The target is a SiaC family regulatory phosphoprotein domain-containing protein from Microscilla, and the sequence used may be a single domain of it: MTIHWFSLVMALLLKTSMRNLILKESKKIFTNPSVKLNAQTGKCDIIGESFIENASEFYQPVFDWLNAYTEKIKGEMVWSFRMEYFNSSSAKVITNLLKTLKRYEQNGGKVTVNWYYPSYNMALLEDGECLSDVSRLKFNFVLYQASPPPRRTKVQIKK

The binder is a minibinder of 65 residues, and the design from which the work began was: SERKRRSFKKFFARQLAQHRRRRGGDGSEEDDRAIARNFLDIVSDDDDDDEEVEEVRRDFLEILR

Predicted complex (target, then binder):
């Protein structure tokens, strides 16, 4: 009786102790974003530039984490994307990630997607709308205020 | 649906332009084809027999030719 109870408690503790994923931003020849996936809260953030030739390799830990989370935790997730730029290989991998989130939602999971875009760059909004369409996953589009480049840093008038 | 096709073409065009800017303005036909292949993969869907999707696929396949 007590051995069985301990086994159930230990299994629960192992499921709830799932590790977070933290990938730090890098700006070398290739640029990868910051990635922070929190297993305790379901808060998942991808922020920055994604200029990666082999994006599948970089993002593989994200898919591994997501598969484990949806198997073990089965919790609500809030994914926030604040992309400053992403290349086509990143777009392909992000699309696959979003389709995986859609499958989780279709199977009864709860997923929220926030797509952040700066007030001066409507192209990021349009790109997010395309990704929402192809994944069939509904996004919340979140405008954030960002100053346009200051006039003192602009050289186009002097050109 | 024509709006979606146009939106994807704009997305593709932005990707070409942004890639050239980050590579110093010199794009190659091979780079353009790689970008087109990635977009073909994005719009491909096993359960989508939509005429709209077929038109988008044809556009990207022509680029890959």
């Amino acid at each position: 009786m007590t051995i069985h109870w301990f086994s159930l408690v230990m299994a629960l503790l192992l499921k709830t102790s799932m590790r977070n994923l933290i990938l730090k931003e890098s700006k070398k020849i290739f640029t990868n974003p910051s990635v922070k996936l929190n297993a305790q809260t379901g808060k998942c953030d991808i922020i920055g530039e994604s200029f990666i030739e082999n994006a599948s390799e970089f993002y593989q830990p994200v898919f591994d984490w997501l598969n484990a989370y949806t198997e073990k935790i089965k919790g609500e997730m809030v994914w926030s994307f604040r992309m400053e730029y992403f290349n086509s290989s990143s777009a392909k991998v992000i699309t696959n990630l979003l389709k995986t989130l859609k499958r989780y939602e279709q199977n009864g999971g709860k997923v929220t997607v926030n797509w952040y875009y700066p007030s001066y760059n409507m192209a990021l909004l349009e790109d997010g709308e395309c990704l929402s369409d192809v994944s069939r996953l509904k996004f919340n589009f979140v405008l954030y205020q960002a100053s346009p480049p200051p006039r003192r840093t602009k050289v186009q008038i002097k050109k | 649906s024509e709006r979606k096709r146009r939106s994807f073409k704009k997305f593709f065009a932005r990707q070409l332009a942004q890639h050239r800017r980050r590579r110093g303005g010199d794009g190659s036909e091979e780079d353009d084809r790689a970008i087109a292949r990635n977009f073909l993969d994005i719009v491909s869907d096993d359960d989508d027999d939509d005429e709209e999707v077929e038109e988008v696929r044809r556009d990207f396949l022509e680029i890959l030719r």

The site on the target was formed mainly by two helices, one contributing Ser88, Ala91, Lys92 and Thr95, the other Glu126, Asp127, Cys130, Leu131 and Val134. Loop residues Glu49, Phe51, Tyr85, Phe86, Asn87 and Arg136 bordered it. It thus combined a greasy centre with charged surroundings, acidic in some places and basic in others.

In the starting design, helix 1 of the binder placed Phe8 and Phe11 against the greasy part. Its Arg14 formed salt bridges with the target's Glu126 and Asp127, and its Arg22 with Glu49. Gln15 hydrogen-bonded to the target's backbone at Phe86 and Ser88. From helix 2, Asn38 bonded to Ser88, Asp41 paired with Lys92, and Ile42 lay against Ala91, Lys92, Thr95 and Val134.

Every structure and every binding outcome described here was computed; none was measured. Each mutation was made on the best design so far and compared with it.

## Phenylalanine 11 to arginine

The first mutant carried phenylalanine 11 to arginine, in helix 1. Once it was in the sequence, affinity was predicted to be far lower, and the mutation was dropped. Phe11 had touched the target's Phe86, Asp127, Cys130 and Leu131; Arg11 kept only Cys130. The binder shifted, and Gln15 lost its hydrogen bond to the backbone of Ser88. A new salt bridge between the binder's Asp45 and the target's Lys99 did not make up for this. Probably a charged side chain was poorly suited to a largely greasy contact.

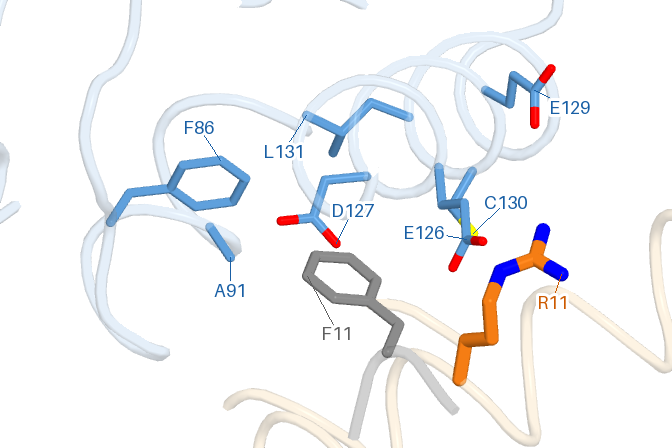
Phenylalanine 11 to arginine, with the old side chain in gray, the new one in orange and target residues, including Phe86, Asp127, Cys130 and Leu131, in blue. Dashes in these pictures mark polar contacts in a single prediction; only those that persist from model to model count as bonds in the text.

## Phenylalanine 11 to tyrosine

The same position was then changed from phenylalanine 11 to tyrosine. In this mutant, the bond with the target was predicted to be far weaker than in the best design so far, which stayed as it was. Tyr11 still touched Phe86 and Asp127, reached Ala91 and gained a hydrogen bond to the backbone of Phe86, but it lost Cys130 and Leu131. The ring was retained, so the added polar hydroxyl was the likelier problem.

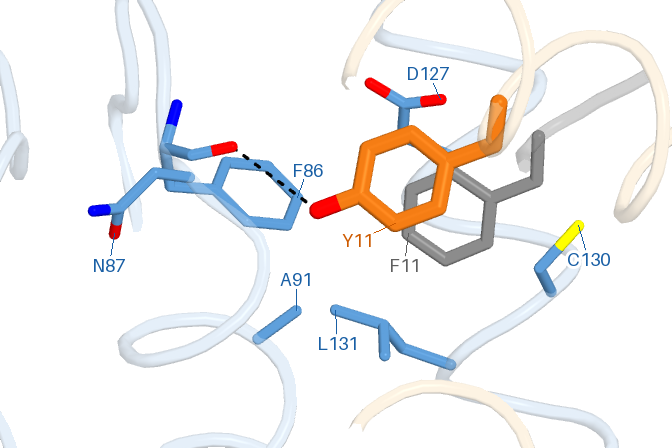
Phenylalanine 11 to tyrosine, shown with the target's Phe86, Ala91, Asp127, Cys130 and Leu131.

## Arginine 22 to aspartate

Near the end of helix 1, arginine 22 was changed to aspartate. Carrying this mutation, the binder was predicted to bind worse than the best design so far, and arginine was kept. Arg22 had formed a salt bridge with the target's Glu49 and lain against Phe51 and Tyr85. Asp22 lost all three contacts and paired with Arg152 instead, while Phe11 no longer touched Leu131. The reversed charge, which would be repelled by Glu49, plausibly explains the loss.

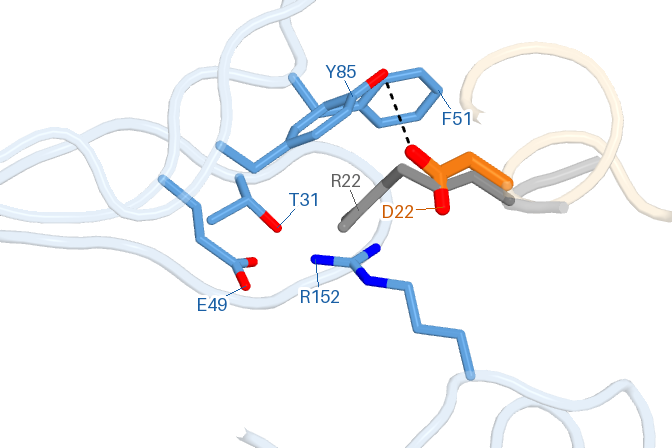
Arginine 22 to aspartate, shown with the target's Glu49, Phe51, Tyr85 and Arg152.

## Isoleucine 42 to methionine

In helix 2, isoleucine 42 was replaced by methionine. Once this mutation was in the sequence, affinity was predicted to be higher, and it was carried forward. Met42 kept the contacts with the target's Ala91, Lys92 and Thr95 but gave up Val134. Its backbone gained a hydrogen bond to Lys99, and the neighbouring Asn38 now also touched Lys92. The gain may reflect these added contacts, made while a greasy side chain was kept at the site.

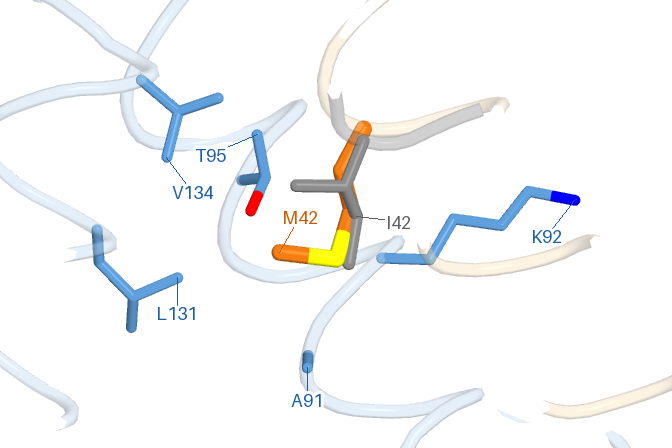
Isoleucine 42 to methionine, shown with the target's Ala91, Lys92, Thr95 and Val134.

## Glutamine 15 to asparagine

With methionine 42 in place, glutamine 15 in helix 1 was changed to asparagine. In this mutant, the bond with the target was predicted to be about as strong as in the best design so far, which was left unchanged. Asn15 kept the side-chain hydrogen bonds to the backbone of Phe86 and Ser88 but no longer touched Asn87. A few contacts made by Phe8, Arg14 and Arg22 were also lost. The two side chains carry the same amide group, which probably accounts for the similar result.

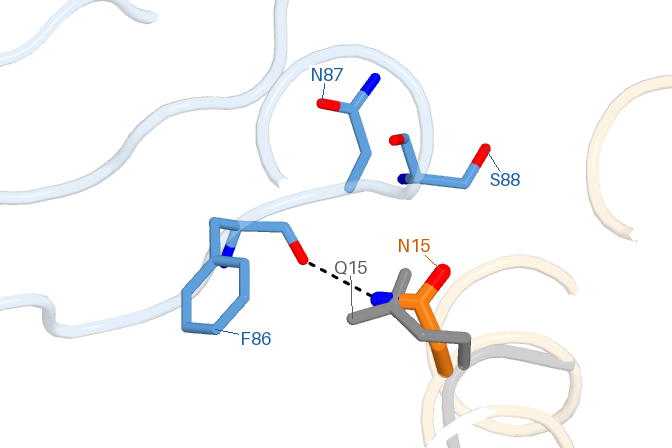
Glutamine 15 to asparagine, shown with the target's Phe86, Asn87 and Ser88.

## Glutamate 51 to aspartate

Glutamate 51, in helix 3, was shortened to aspartate. Carrying this mutation, the binder was predicted to bind about as well as the best design so far, and glutamate was retained. Neither side chain had a steady contact with the target, and the negative charge was the same, so little change would be expected.

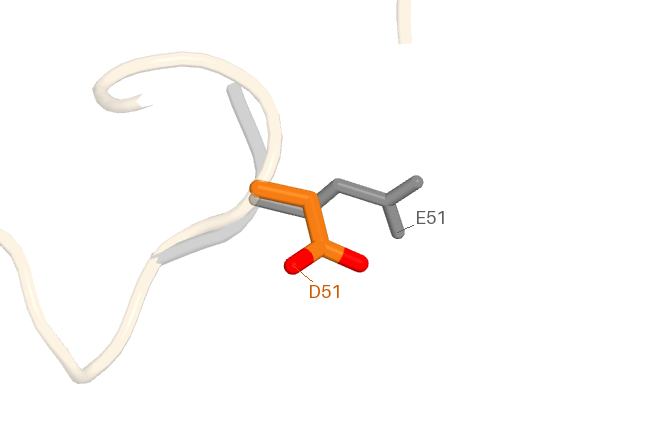
Glutamate 51 to aspartate, with no target residue close enough to be drawn.

## Lysine 10 to aspartate

On helix 1, lysine 10 was changed to aspartate, reversing its charge. Once this mutation was in the sequence, affinity was predicted to be about the same, and lysine stayed. Neither residue held a steady contact with the target, which probably explains why even a reversal of charge had little effect.

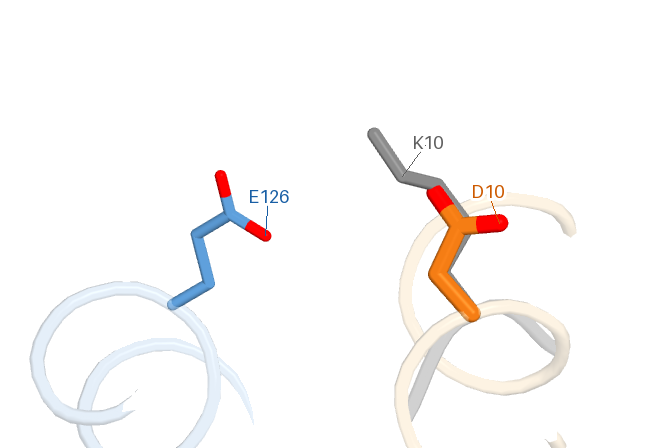
Lysine 10 to aspartate, shown with the target's Glu126.

## Phenylalanine 8 to leucine

Phenylalanine 8, near the start of helix 1, was replaced by leucine. In this mutant, the bond with the target was predicted to be roughly as strong as in the best design so far, which kept its phenylalanine. Leu8 still touched Cys130 and Val134. Nearby, Lys4 gained contact with Val134 and Ser7 with Cys130, while Gln15 lost contact with Ser88. One greasy side chain had replaced another, and an aromatic ring did not seem to be required.

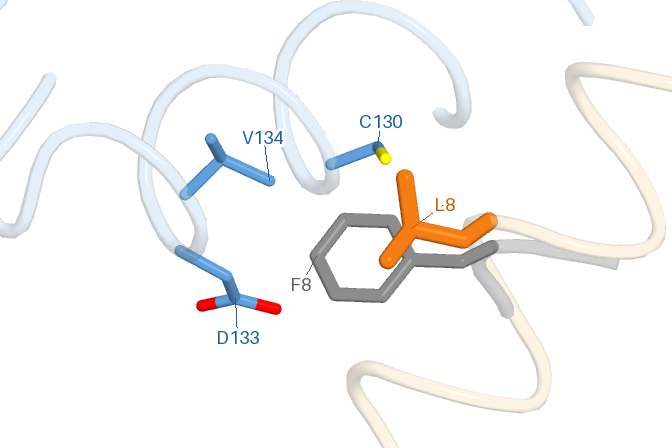
Phenylalanine 8 to leucine, shown with the target's Cys130, Asp133 and Val134.

## Phenylalanine 8 to tyrosine

The next mutant carried phenylalanine 8 to tyrosine. With this mutation, the binder was predicted to bind far worse than the best design so far, and it was not kept. Tyr8 touched the same two target residues, Cys130 and Val134, and the only listed loss, between Gln15 and Ser88, had also occurred with leucine at no clear cost. The contacts therefore do not account for the size of the drop, though the polar hydroxyl may have been unwelcome beside greasy neighbours.

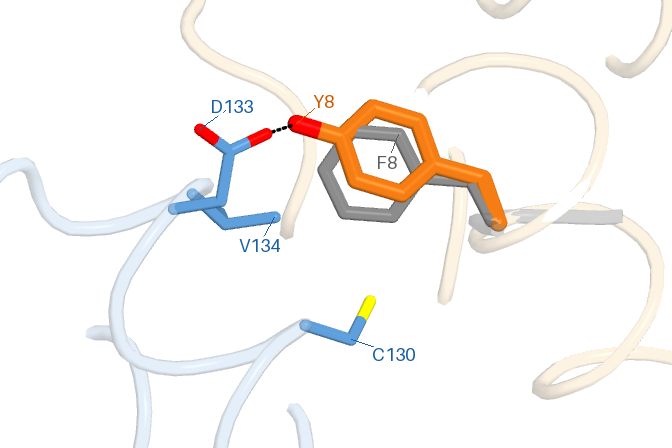
Phenylalanine 8 to tyrosine, shown with the target's Cys130, Asp133 and Val134.

## Phenylalanine 11 to asparagine

Position 11 was tested again, from phenylalanine to asparagine. Once this mutation was in the sequence, affinity was predicted to be far lower, and phenylalanine stayed. The modelling did not settle on a reliable placement of the binder, so no new contacts can be described. Asparagine is smaller and polar, and probably could not replace the greasy contact Phe11 had made with Phe86, Cys130 and Leu131.

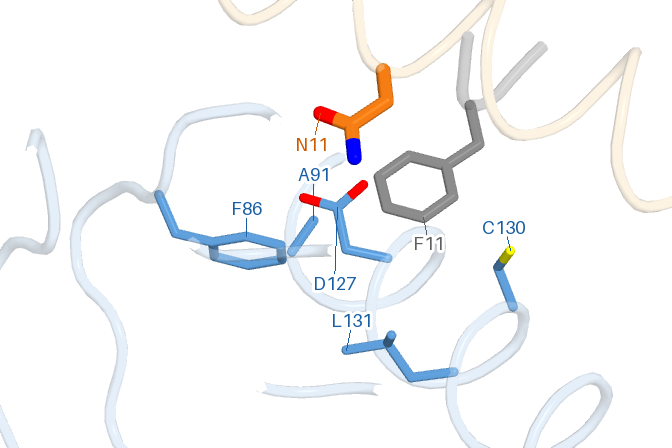
Phenylalanine 11 to asparagine, shown with the target's Phe86, Ala91, Asp127, Cys130 and Leu131.

## Arginine 14 to leucine

In the middle of helix 1, arginine 14 was changed to leucine. In this mutant, the bond with the target was predicted to be about as strong as in the best design so far, which was not altered. Arg14 had formed salt bridges with Glu126 and Asp127 and touched Ala123; Leu14 touched only the two acids, without the salt bridges. The binder shifted, with Arg3 and Lys4 making new contacts near Asp133 and Val134 as Phe8 left Cys130. These gains may have offset the lost charge pairing.

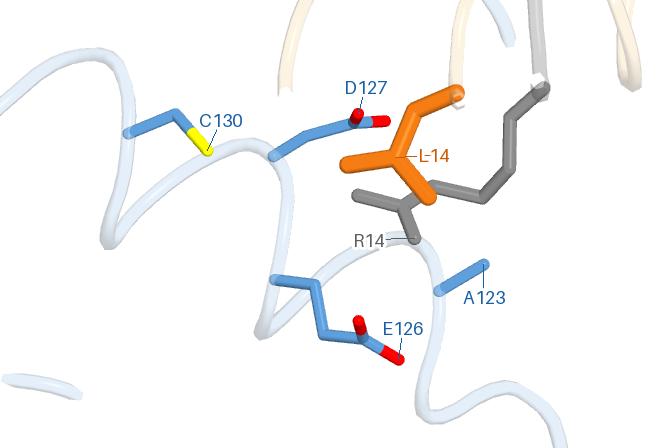
Arginine 14 to leucine, shown with the target's Ala123, Glu126, Asp127 and Cys130.

## Valine 53 to isoleucine

In helix 3, valine 53 was extended to isoleucine. Carrying this mutation, the binder was predicted to bind better than the best design so far, and it was carried forward alongside methionine 42. Val53 had made only marginal contact with the target's Arg136, and Ile53 made an equally marginal one with Val134. Contacts this slight do not explain the gain.

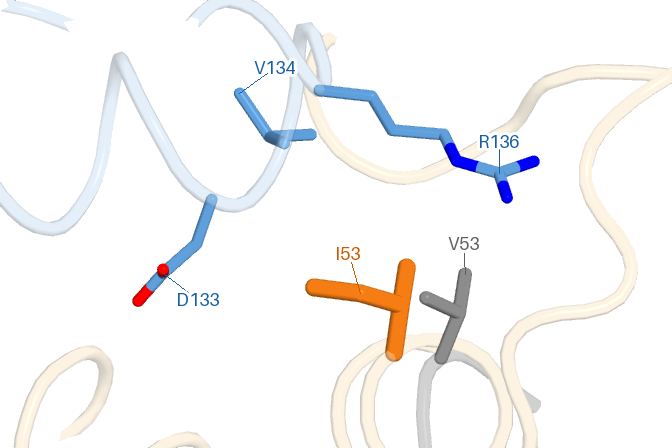
Valine 53 to isoleucine, shown with the target's Asp133, Val134 and Arg136.

## Valine 43 to isoleucine

The same exchange was made in helix 2, from valine 43 to isoleucine. Once it was in the sequence, affinity was predicted to be far lower, and valine was kept. Both side chains touched the target's Val134, but the salt bridge between the binder's Arg3 and the target's Asp133 disappeared. The larger side chain may have been hard to accommodate here, though the contacts alone do not prove it.

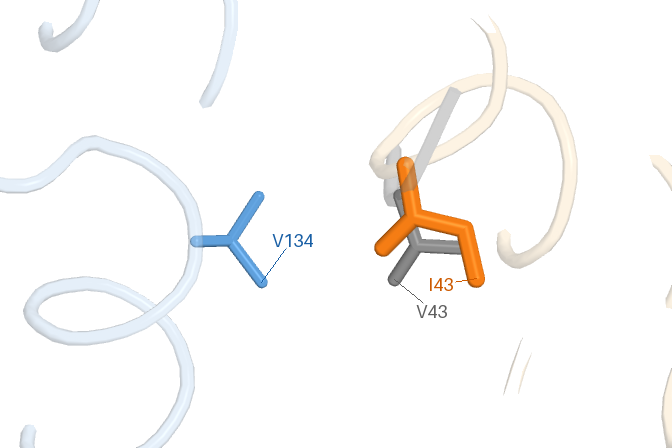
Valine 43 to isoleucine, shown with the target's Val134.

## Arginine 23 to valine

At the end of helix 1, arginine 23 was changed to valine. In this mutant, the bond with the target was predicted to be about as strong as in the best design so far, which kept arginine. Arg23 had no steady contact with the target, whereas Val23 touched Ile157. This one added greasy contact was apparently worth little.

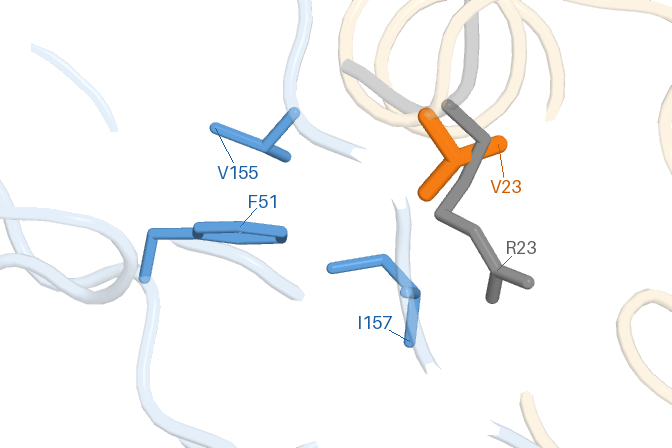
Arginine 23 to valine, shown with the target's Phe51, Val155 and Ile157.

## Glutamate 54 to arginine

In helix 3, glutamate 54 was changed to arginine. Carrying this mutation, the binder was predicted to bind much like the best design so far, and glutamate remained. Neither side chain held a steady contact with the target, so the reversed charge probably had little to act on.

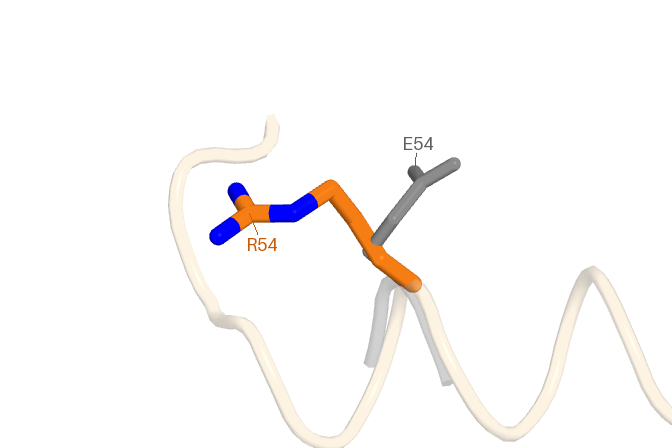
Glutamate 54 to arginine, with no target residue close enough to be drawn.

## Phenylalanine 11 to methionine

Phenylalanine 11 was finally replaced by methionine. Once this mutation was in the sequence, affinity was predicted to be about the same, and phenylalanine was retained. Met11 kept Phe86, Asp127 and Cys130 and lost only Leu131, while Lys10 gained a salt bridge with Glu126. Methionine is greasy without being aromatic, which suggests that position 11 needed the first property more than the second.

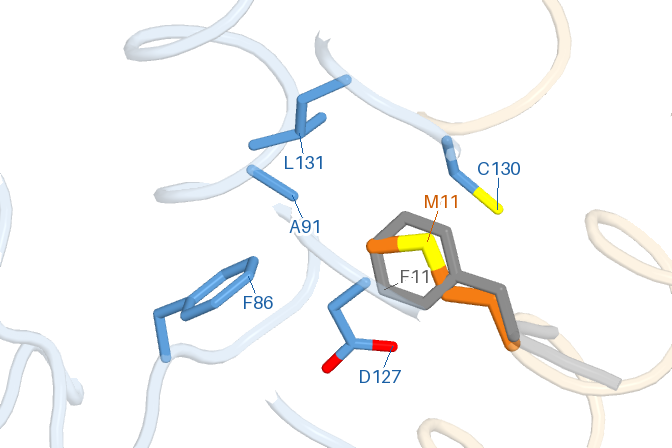
Phenylalanine 11 to methionine, shown with the target's Phe86, Ala91, Asp127, Cys130 and Leu131.

## The final design and what the target favored

The best design overall carried two mutations, isoleucine 42 to methionine and valine 53 to isoleucine, and was predicted to bind far more strongly than the starting design: SERKRRSFKKFFARQLAQHRRRRGGDGSEEDDRAIARNFLDMVSDDDDDDEEIEEVRRDFLEILR

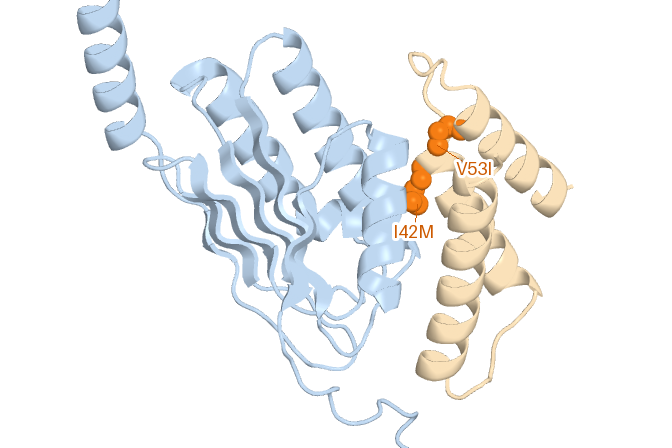
The whole final complex, with the target in pale blue, the binder in pale orange and the side chains that differ from the start as orange spheres.

The predictions favored a binder whose first helix presents greasy side chains to the patch around Phe86, Cys130 and Val134. Position 11 accepted phenylalanine or methionine, but arginine, tyrosine and asparagine were all predicted to be far worse. Position 8 accepted phenylalanine or leucine, but not tyrosine. At both, polar groups are best avoided, even on an aromatic ring.

In helix 2, methionine was favored over isoleucine at position 42, facing Ala91, Lys92 and Thr95, while position 43 favored valine over the larger isoleucine. Isoleucine was favored at position 53, for reasons the contacts do not show.

Charge mattered unevenly. Arginine at position 22 suited Glu49, and aspartate there is best avoided. Arginine 14 paired with Glu126 and Asp127, yet leucine was predicted to do about as well, in a shifted placement. At position 15, a side-chain amide that reaches the backbone of Phe86 and Ser88 served well, whether from glutamine or asparagine. Asn38, bonded to Ser88, and Asp41, paired with Lys92, also appeared to support the interface, but neither was tested by mutation. The substitutions tried at positions 10, 23, 51 and 54, which lacked steady contacts, changed little.